# Side-chain swaps in a nanobody against a Streptomyces target

The target was a tRNA(Ile)-lysidine synthase substrate-binding domain-containing protein from Streptomyces.

Target sequence, possibly a single domain: MLPAAVRRRVLRRACVAAGSPPGSLFARHIEEVDRLVTDWHGQGTINLPGRVEVRRRCGNLVIRRRDEADAEH

Starting nanobody, numbered sequentially along the chain: QVQLVESGGGLVQPGGRLRLSCAASGFTSGIIIWQWYRQSPGTERELVAAILVSTGIADYGDSVKGRFTISRDNAKTTVYLEMNSLKPEDTATYYCSAIIGGDTYWGRGTQVTVSS

Every structure here was predicted, and every change in binding was a computer model's judgement of those structures, with nothing measured.

## Trial 1: I57V

The CDR2 swap I57V scored level with the starting design, which remained the baseline. I57 had rested against the target's helical residues R13, A14 and A17. Valine, one carbon shorter, kept R13 and A14 but no longer reached A17, suggesting that this contact contributed little.

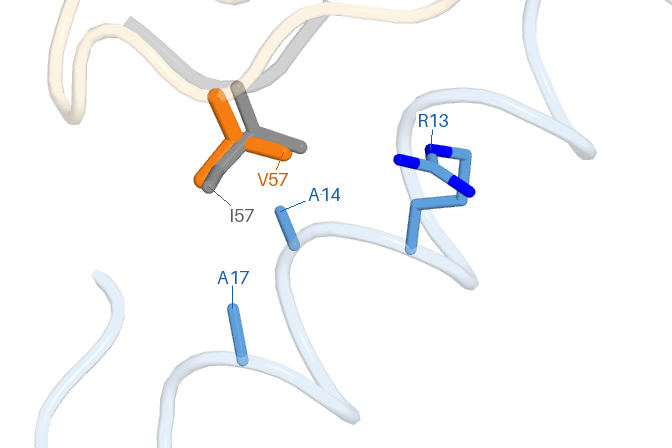
I57V beside target R13, A14 and A17, with the old side chain in gray, the new one in orange and target residues in blue. Only one of the repeated predictions is pictured each time, with dashes for its possible hydrogen bonds; the text follows the consensus of the predictions, so the two can differ.

## Trial 2: Q35W, T55D and I99D

Together, Q35W, T55D and I99D made no real difference to the score and were not kept. In CDR1, tryptophan turned Q35's glancing contact with target P3 and V6 into packing against both, plus R7. In CDR3, aspartate only grazed target R7, where I99 had packed, and V37. CDR2 position 55 brushed target A14 before and after.

Elsewhere, binder I32 gained target N60, I57 lost A17, and D59 lost its packing against R9 and R13. Gains and losses may have cancelled.

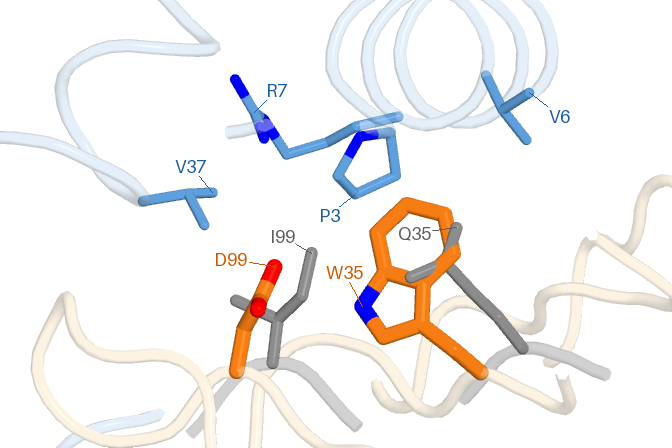
Q35W and I99D with target P3, V6, R7 and V37.

## Trial 3: I32Q

With I32Q in CDR1, the design was inferior by the score, and the baseline stood. I32 had lain against target V37, a hydrophobic helix residue, whereas the glutamine variant could not be placed reliably. A polar amide may have been a poor substitute for that nonpolar contact in this version of the loop.

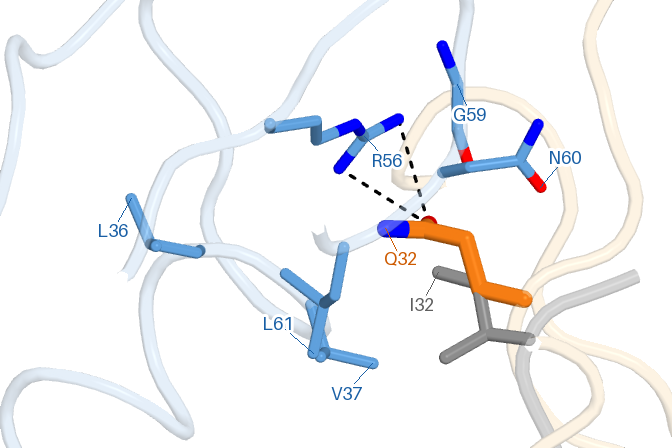
I32Q among target L36, V37, R56, G59, N60 and L61.

## Trial 4: I32L

I32L left the score about where it was and was not adopted. Leucine gave up target V37 and leaned instead on the strand residues R56 and N60. Binder I33 and I99 picked up V37, framework L47 reached target P3, and I57 lost A17. Moving the side chain's branch point apparently redistributed contacts without a net gain.

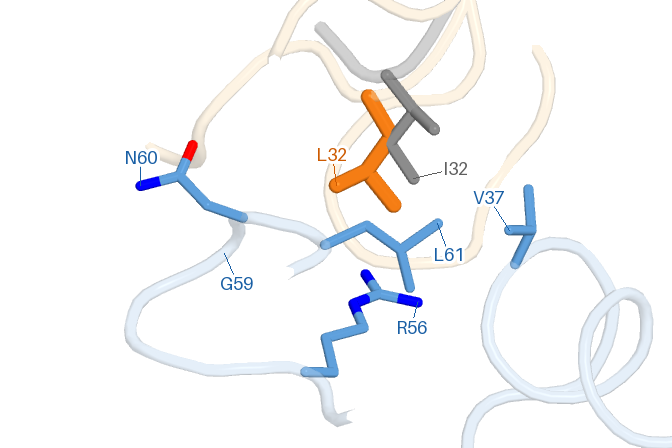
I32L with target V37, R56, G59, N60 and L61.

## Trial 5: I33G, I51L and D59A

The combination of I33G, I51L and D59A proved inferior by the score and was dropped. No dependable pose emerged. In the baseline, CDR1's I33 lay against target R7, while in CDR2, I51 skimmed V10 and D59 formed salt bridges with R9 and R13. Glycine removed a packing side chain and alanine removed a complementary charge. Either could have been costly, but the trial did not separate the swaps.

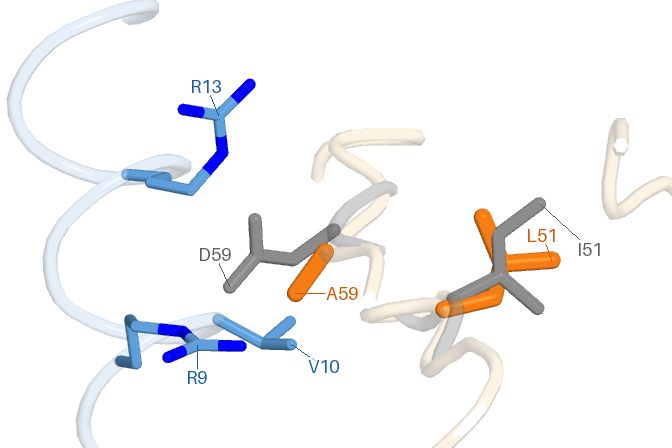
D59A and I51L, laid onto the earlier design's pose, with target R9, V10 and R13.

## Trial 6: L52R

L52R, in CDR2, was inferior to the baseline by the score and was discarded. L52 had made a hydrophobic contact with target L11, and with arginine the binding position became uncertain. A long, positively charged side chain was probably ill suited to a nonpolar patch on a helix already rich in arginines.

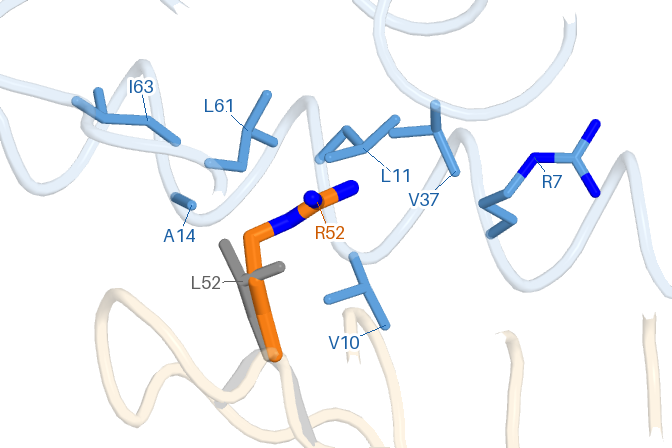
L52R, laid onto the earlier design's pose, among target R7, V10, L11, A14, V37, L61 and I63.

## Trial 7: I32R, S54V and G102L

Swapping in I32R, S54V and G102L gave an inferior score, so none was retained. The model could not settle on a complex. Previously, I32 had met target V37, CDR2's S54 had hydrogen-bonded to the backbone of L61, and CDR3's G102 had grazed V37, T38 and R56. The swaps put a positive charge near target R56, removed a hydrogen-bonding hydroxyl and added bulk, and none could be blamed individually.

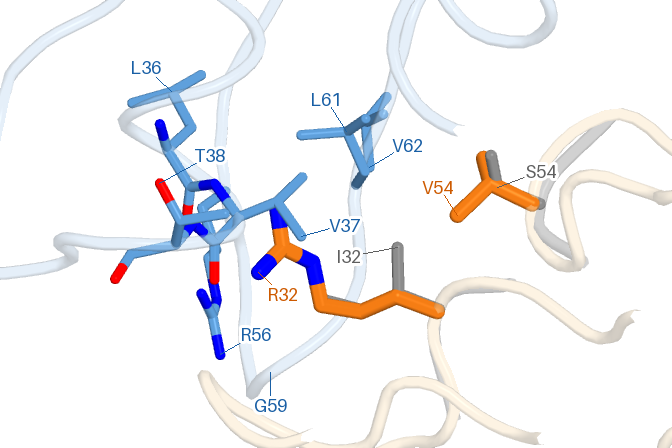
I32R and S54V, laid onto the earlier design's pose, with target L36, V37, T38, R56, G59, L61 and V62.

## Trial 8: I32Y

For I32Y the score was essentially unchanged, as was the baseline. Tyrosine kept isoleucine's contact with target V37, spread across R56, G59, N60 and L61, and hydrogen-bonded to R56. Binder I57 lost target A17. The site evidently had room for an aromatic ring, but broader contact did not translate into stronger predicted binding.

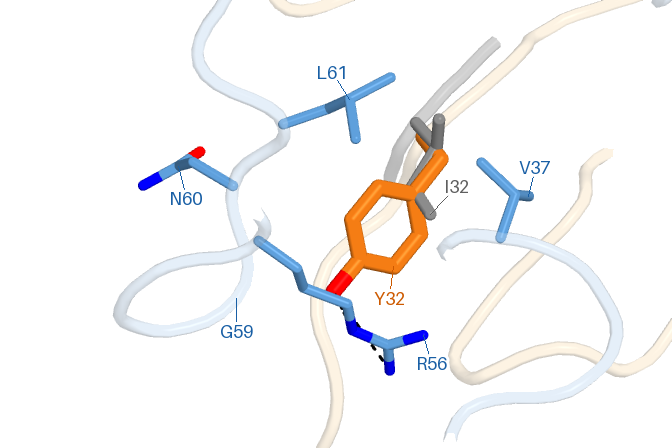
I32Y against target V37, R56, G59, N60 and L61.

## Trial 9: I32S, L52Y and I57V

A variant carrying I32S, L52Y and I57V came out inferior by the score and was set aside. It had no trustworthy pose. The original side chains had covered target V37, L11 and the R13, A14 and A17 patch, respectively. Since I57V alone had been neutral, suspicion fell on the small polar serine, the bulky tyrosine or the combination.

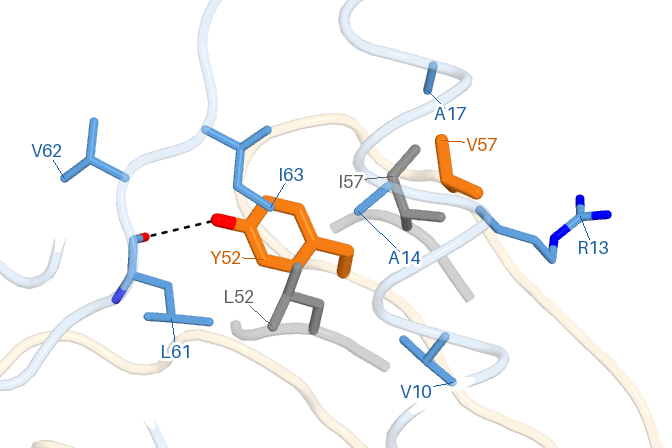
L52Y and I57V with target V10, R13, A14, A17, L61, V62 and I63.

## Trial 10: I51V

I51V, in CDR2, was neither superior nor inferior by the score and was not carried forward. Isoleucine had only skimmed target V10, and valine made no consistent contact. This position appeared to add little directly to the interface.

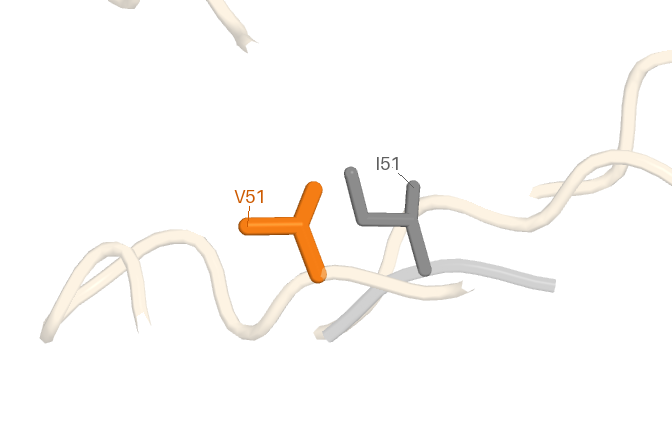
I51V, with no target residue close enough to be drawn.

## Trial 11: T28I

The CDR1 swap T28I was far superior by the score and became the baseline. Neither threonine nor isoleucine touched the target consistently, so direct contact did not explain the result.

Elsewhere, binder I32 gained target R56 and L61, and Q35 formed a hydrogen bond to R7. Binder S54 lost its bond to the L61 backbone, I57 lost A17, and D59 lost its packing against R13. The more hydrophobic residue may have changed how CDR1 sat, though that was only an inference.

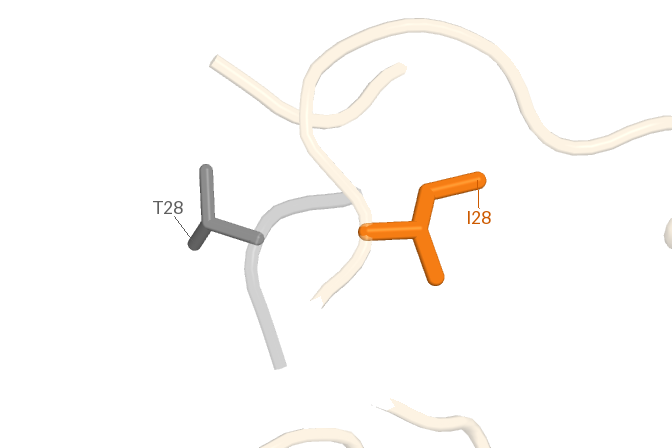
T28I, with no target residue near enough to be shown.

## Trial 12: I33F

Adding I33F in CDR1 produced a design far superior by the score, which replaced the baseline. I33 had by then been touching target R7 and L11. Phenylalanine kept both and extended to L2 and V10.

The pose shifted, bringing binder Q35, L47 and A50 against target L2 as well. Q35 lost its hydrogen bond to R7, and D59 lost its R9 packing and its salt bridge with R13. The ring probably filled the hydrophobic surface between the target's N-terminus and first helix more fully, outweighing those losses.

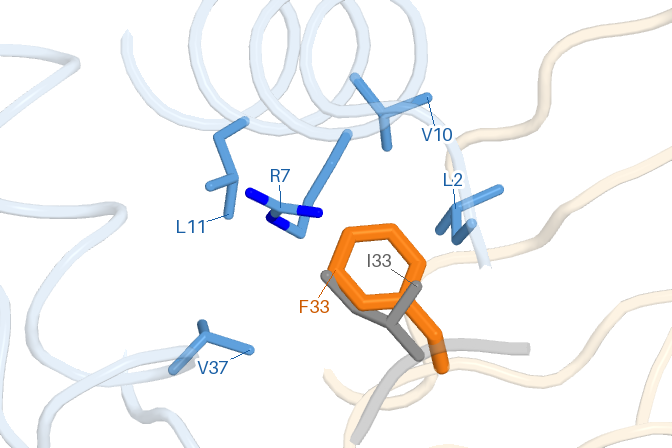
I33F with target L2, R7, V10, L11 and V37.

## Trial 13: S29E, G30S and I32Q

Three CDR1 swaps, S29E, G30S and I32Q, were together superior by the score, and all entered the baseline. S29 had only brushed the target's C58 and G59 loop. Glutamate settled against both residues and formed a salt bridge with target R56.

G30 had skimmed target C58, G59 and N60. Serine packed against G59 and N60 and hydrogen-bonded to the C58 backbone, including through its own backbone. Q32 kept isoleucine's contact with target V37 but traded R56 and L61 for a hydrogen bond to the G59 backbone.

These polar groups plausibly suited the target loop's exposed backbone. I32Q had been inferior alone in the starting design, so either its new surroundings accommodated it or its companions offset its cost.

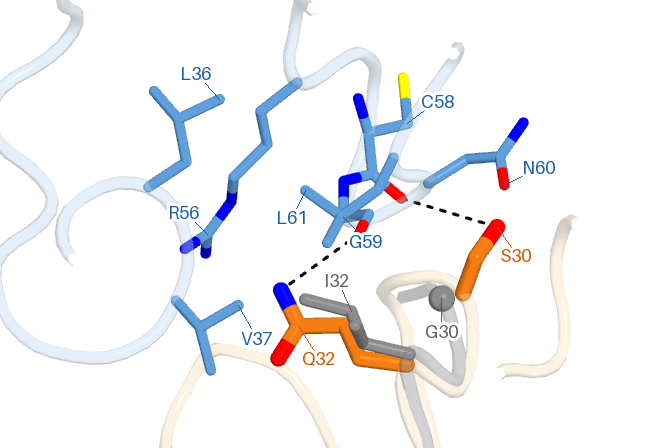
I32Q and G30S with target L36, V37, R56, C58, G59, N60 and L61.

## Trial 14: F33M, L52I and I57N

F33M, L52I and I57N together were far inferior by the score and were rejected. The variant's placement was unreliable. In the baseline, F33 covered target L2, R7, V10 and L11, L52 shared V10 and L11, and I57 met R13 and A14. Losing the ring, altering the branching and adding a polar amide all changed the face presented to this helix, so this trial could not single out a cause.

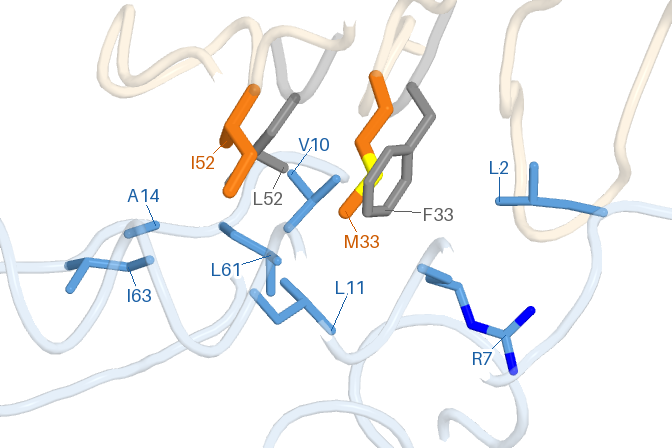
F33M and L52I with target L2, R7, V10, L11, A14, L61 and I63.

## Trial 15: A58L

By the score, A58L in CDR2 was far inferior, and alanine stayed. Both residues hydrogen-bonded to target R13 through their backbone, so leucine added no contact of its own. Binder S54 gained packing against target L61, but E29 lost the R56 salt bridge and its contacts with C58 and G59. The cost may have come from that distant loss, although the contacts did not show how leucine caused it.

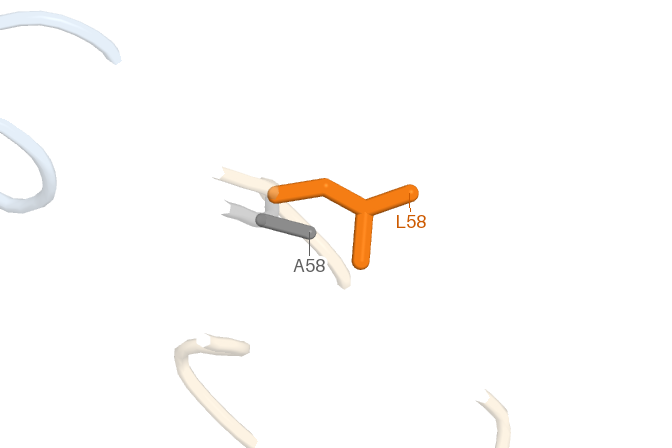
A58L, with no target residue within drawing distance.

## Trial 16: S54F

S54F yielded a far inferior score, leaving the baseline in place. In that baseline, CDR2's S54 again hydrogen-bonded to the backbone of target L61. Phenylalanine replaced this bond with packing against N60, L61 and V62, and binder I99 gained target V37. Meanwhile, binder E29 once more lost R56, C58 and G59. The ring may have nudged the nanobody enough to disengage it, at a cost the new packing did not repay.

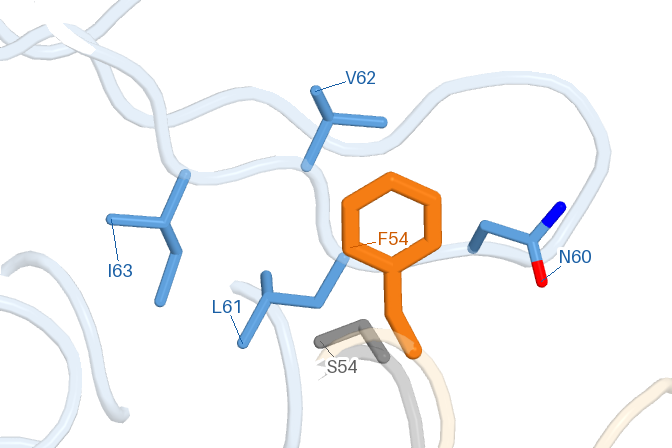
S54F beside target N60, L61, V62 and I63.

## Trial 17: L52I

On its own, L52I was far inferior by the score and was not kept. Leucine had fitted against target V10 and L11, while its isomer gave no convincing pose. This swap alone could therefore have accounted for the result of trial 14. Taken with L52R, it suggested that the site needed leucine's shape as well as its hydrophobicity.

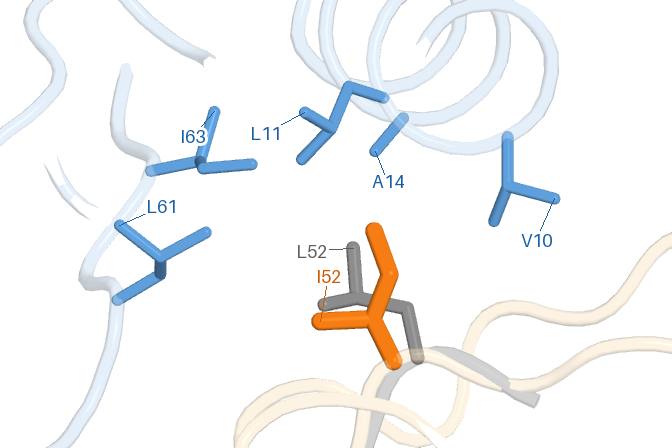
L52I with target V10, L11, A14, L61 and I63.

## Trial 18: D59Y

The score rated D59Y far inferior, and the baseline kept its aspartate. D59 had touched target V6 and formed a salt bridge with R9, whereas the tyrosine variant could not be positioned with confidence. Both replacements tried here removed the negative charge, and both variants fared worse, although D59A had come with other swaps. Charge pairing probably mattered, and tyrosine's bulk may have added to the cost.

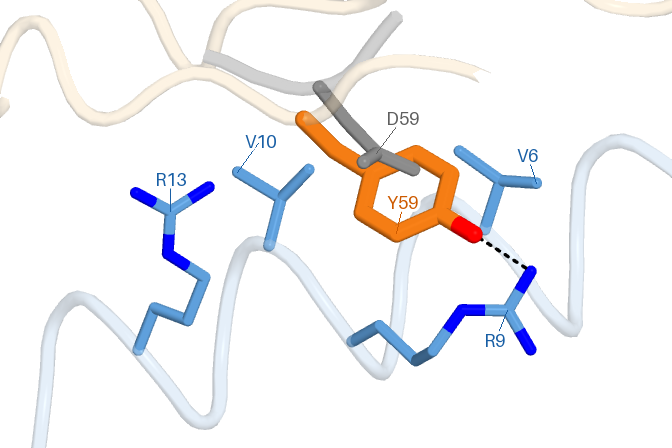
D59Y with target V6, R9, V10 and R13.

## Trial 19: E29S

Reverting one CDR1 residue with E29S made the design far inferior by the score, so glutamate was retained. Serine made no lasting contact, giving up the salt bridge to target R56 and the packing against C58 and G59. Binder S30 also lost its backbone-to-backbone bond with C58, and Q32 lost target V37. This isolated E29 as important in this baseline, probably because its reach and charge anchored the neighboring residues too.

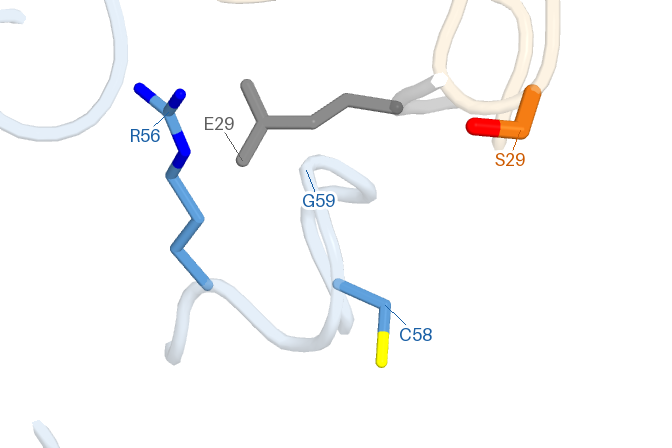
E29S with target R56, C58 and G59.

## The resulting design

The best design was the baseline from trial 13, carrying T28I, S29E, G30S, I32Q and I33F. It was far superior to the start by the score, and its interface was predicted with confidence.

Final sequence: QVQLVESGGGLVQPGGRLRLSCAASGFIESIQFWQWYRQSPGTERELVAAILVSTGIADYGDSVKGRFTISRDNAKTTVYLEMNSLKPEDTATYYCSAIIGGDTYWGRGTQVTVSS

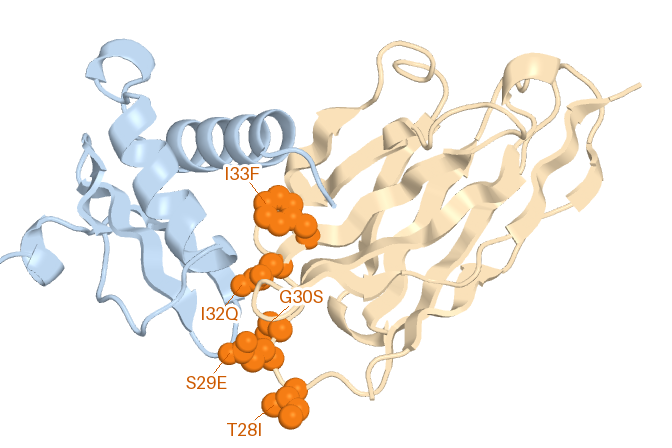
The whole final complex, with the target in pale blue, the binder in pale orange and side chains that differ from the start as orange spheres.

## What the predictions favored against this target

The predictions favored hydrophobic cover for the target's N-terminus and first helix. An aromatic ring at binder position 33 spanned target L2, R7, V10 and L11, with leucine at 52 beside it. Binder Q35, L47, A50 and I99 surrounded target L2, and framework Y37 hydrogen-bonded to the backbone of M1 and L2.

Around that center, the model preferred acidic side chains facing arginines: binder E29 with target R56, and binder D59 with target R9. Along the target's C58 to L61 stretch, binder S30, Q32 and S54 supplied hydrogen bonds to the backbone, though the separate benefits of S30 and Q32 were not established. Isoleucine was strongly favored over threonine at binder position 28, despite making no steady contact.

The swaps to avoid, by these predictions, were those that removed the acid at binder position 29 or 59, replaced L52 even with its isomer, or put a bulky residue at 54 or 58. Positions 51 and 57 tolerated valine in the starting design. Extra contact alone was a poor guide, and every inferior variant with a usable pose after E29 was introduced had lost its salt bridge to target R56.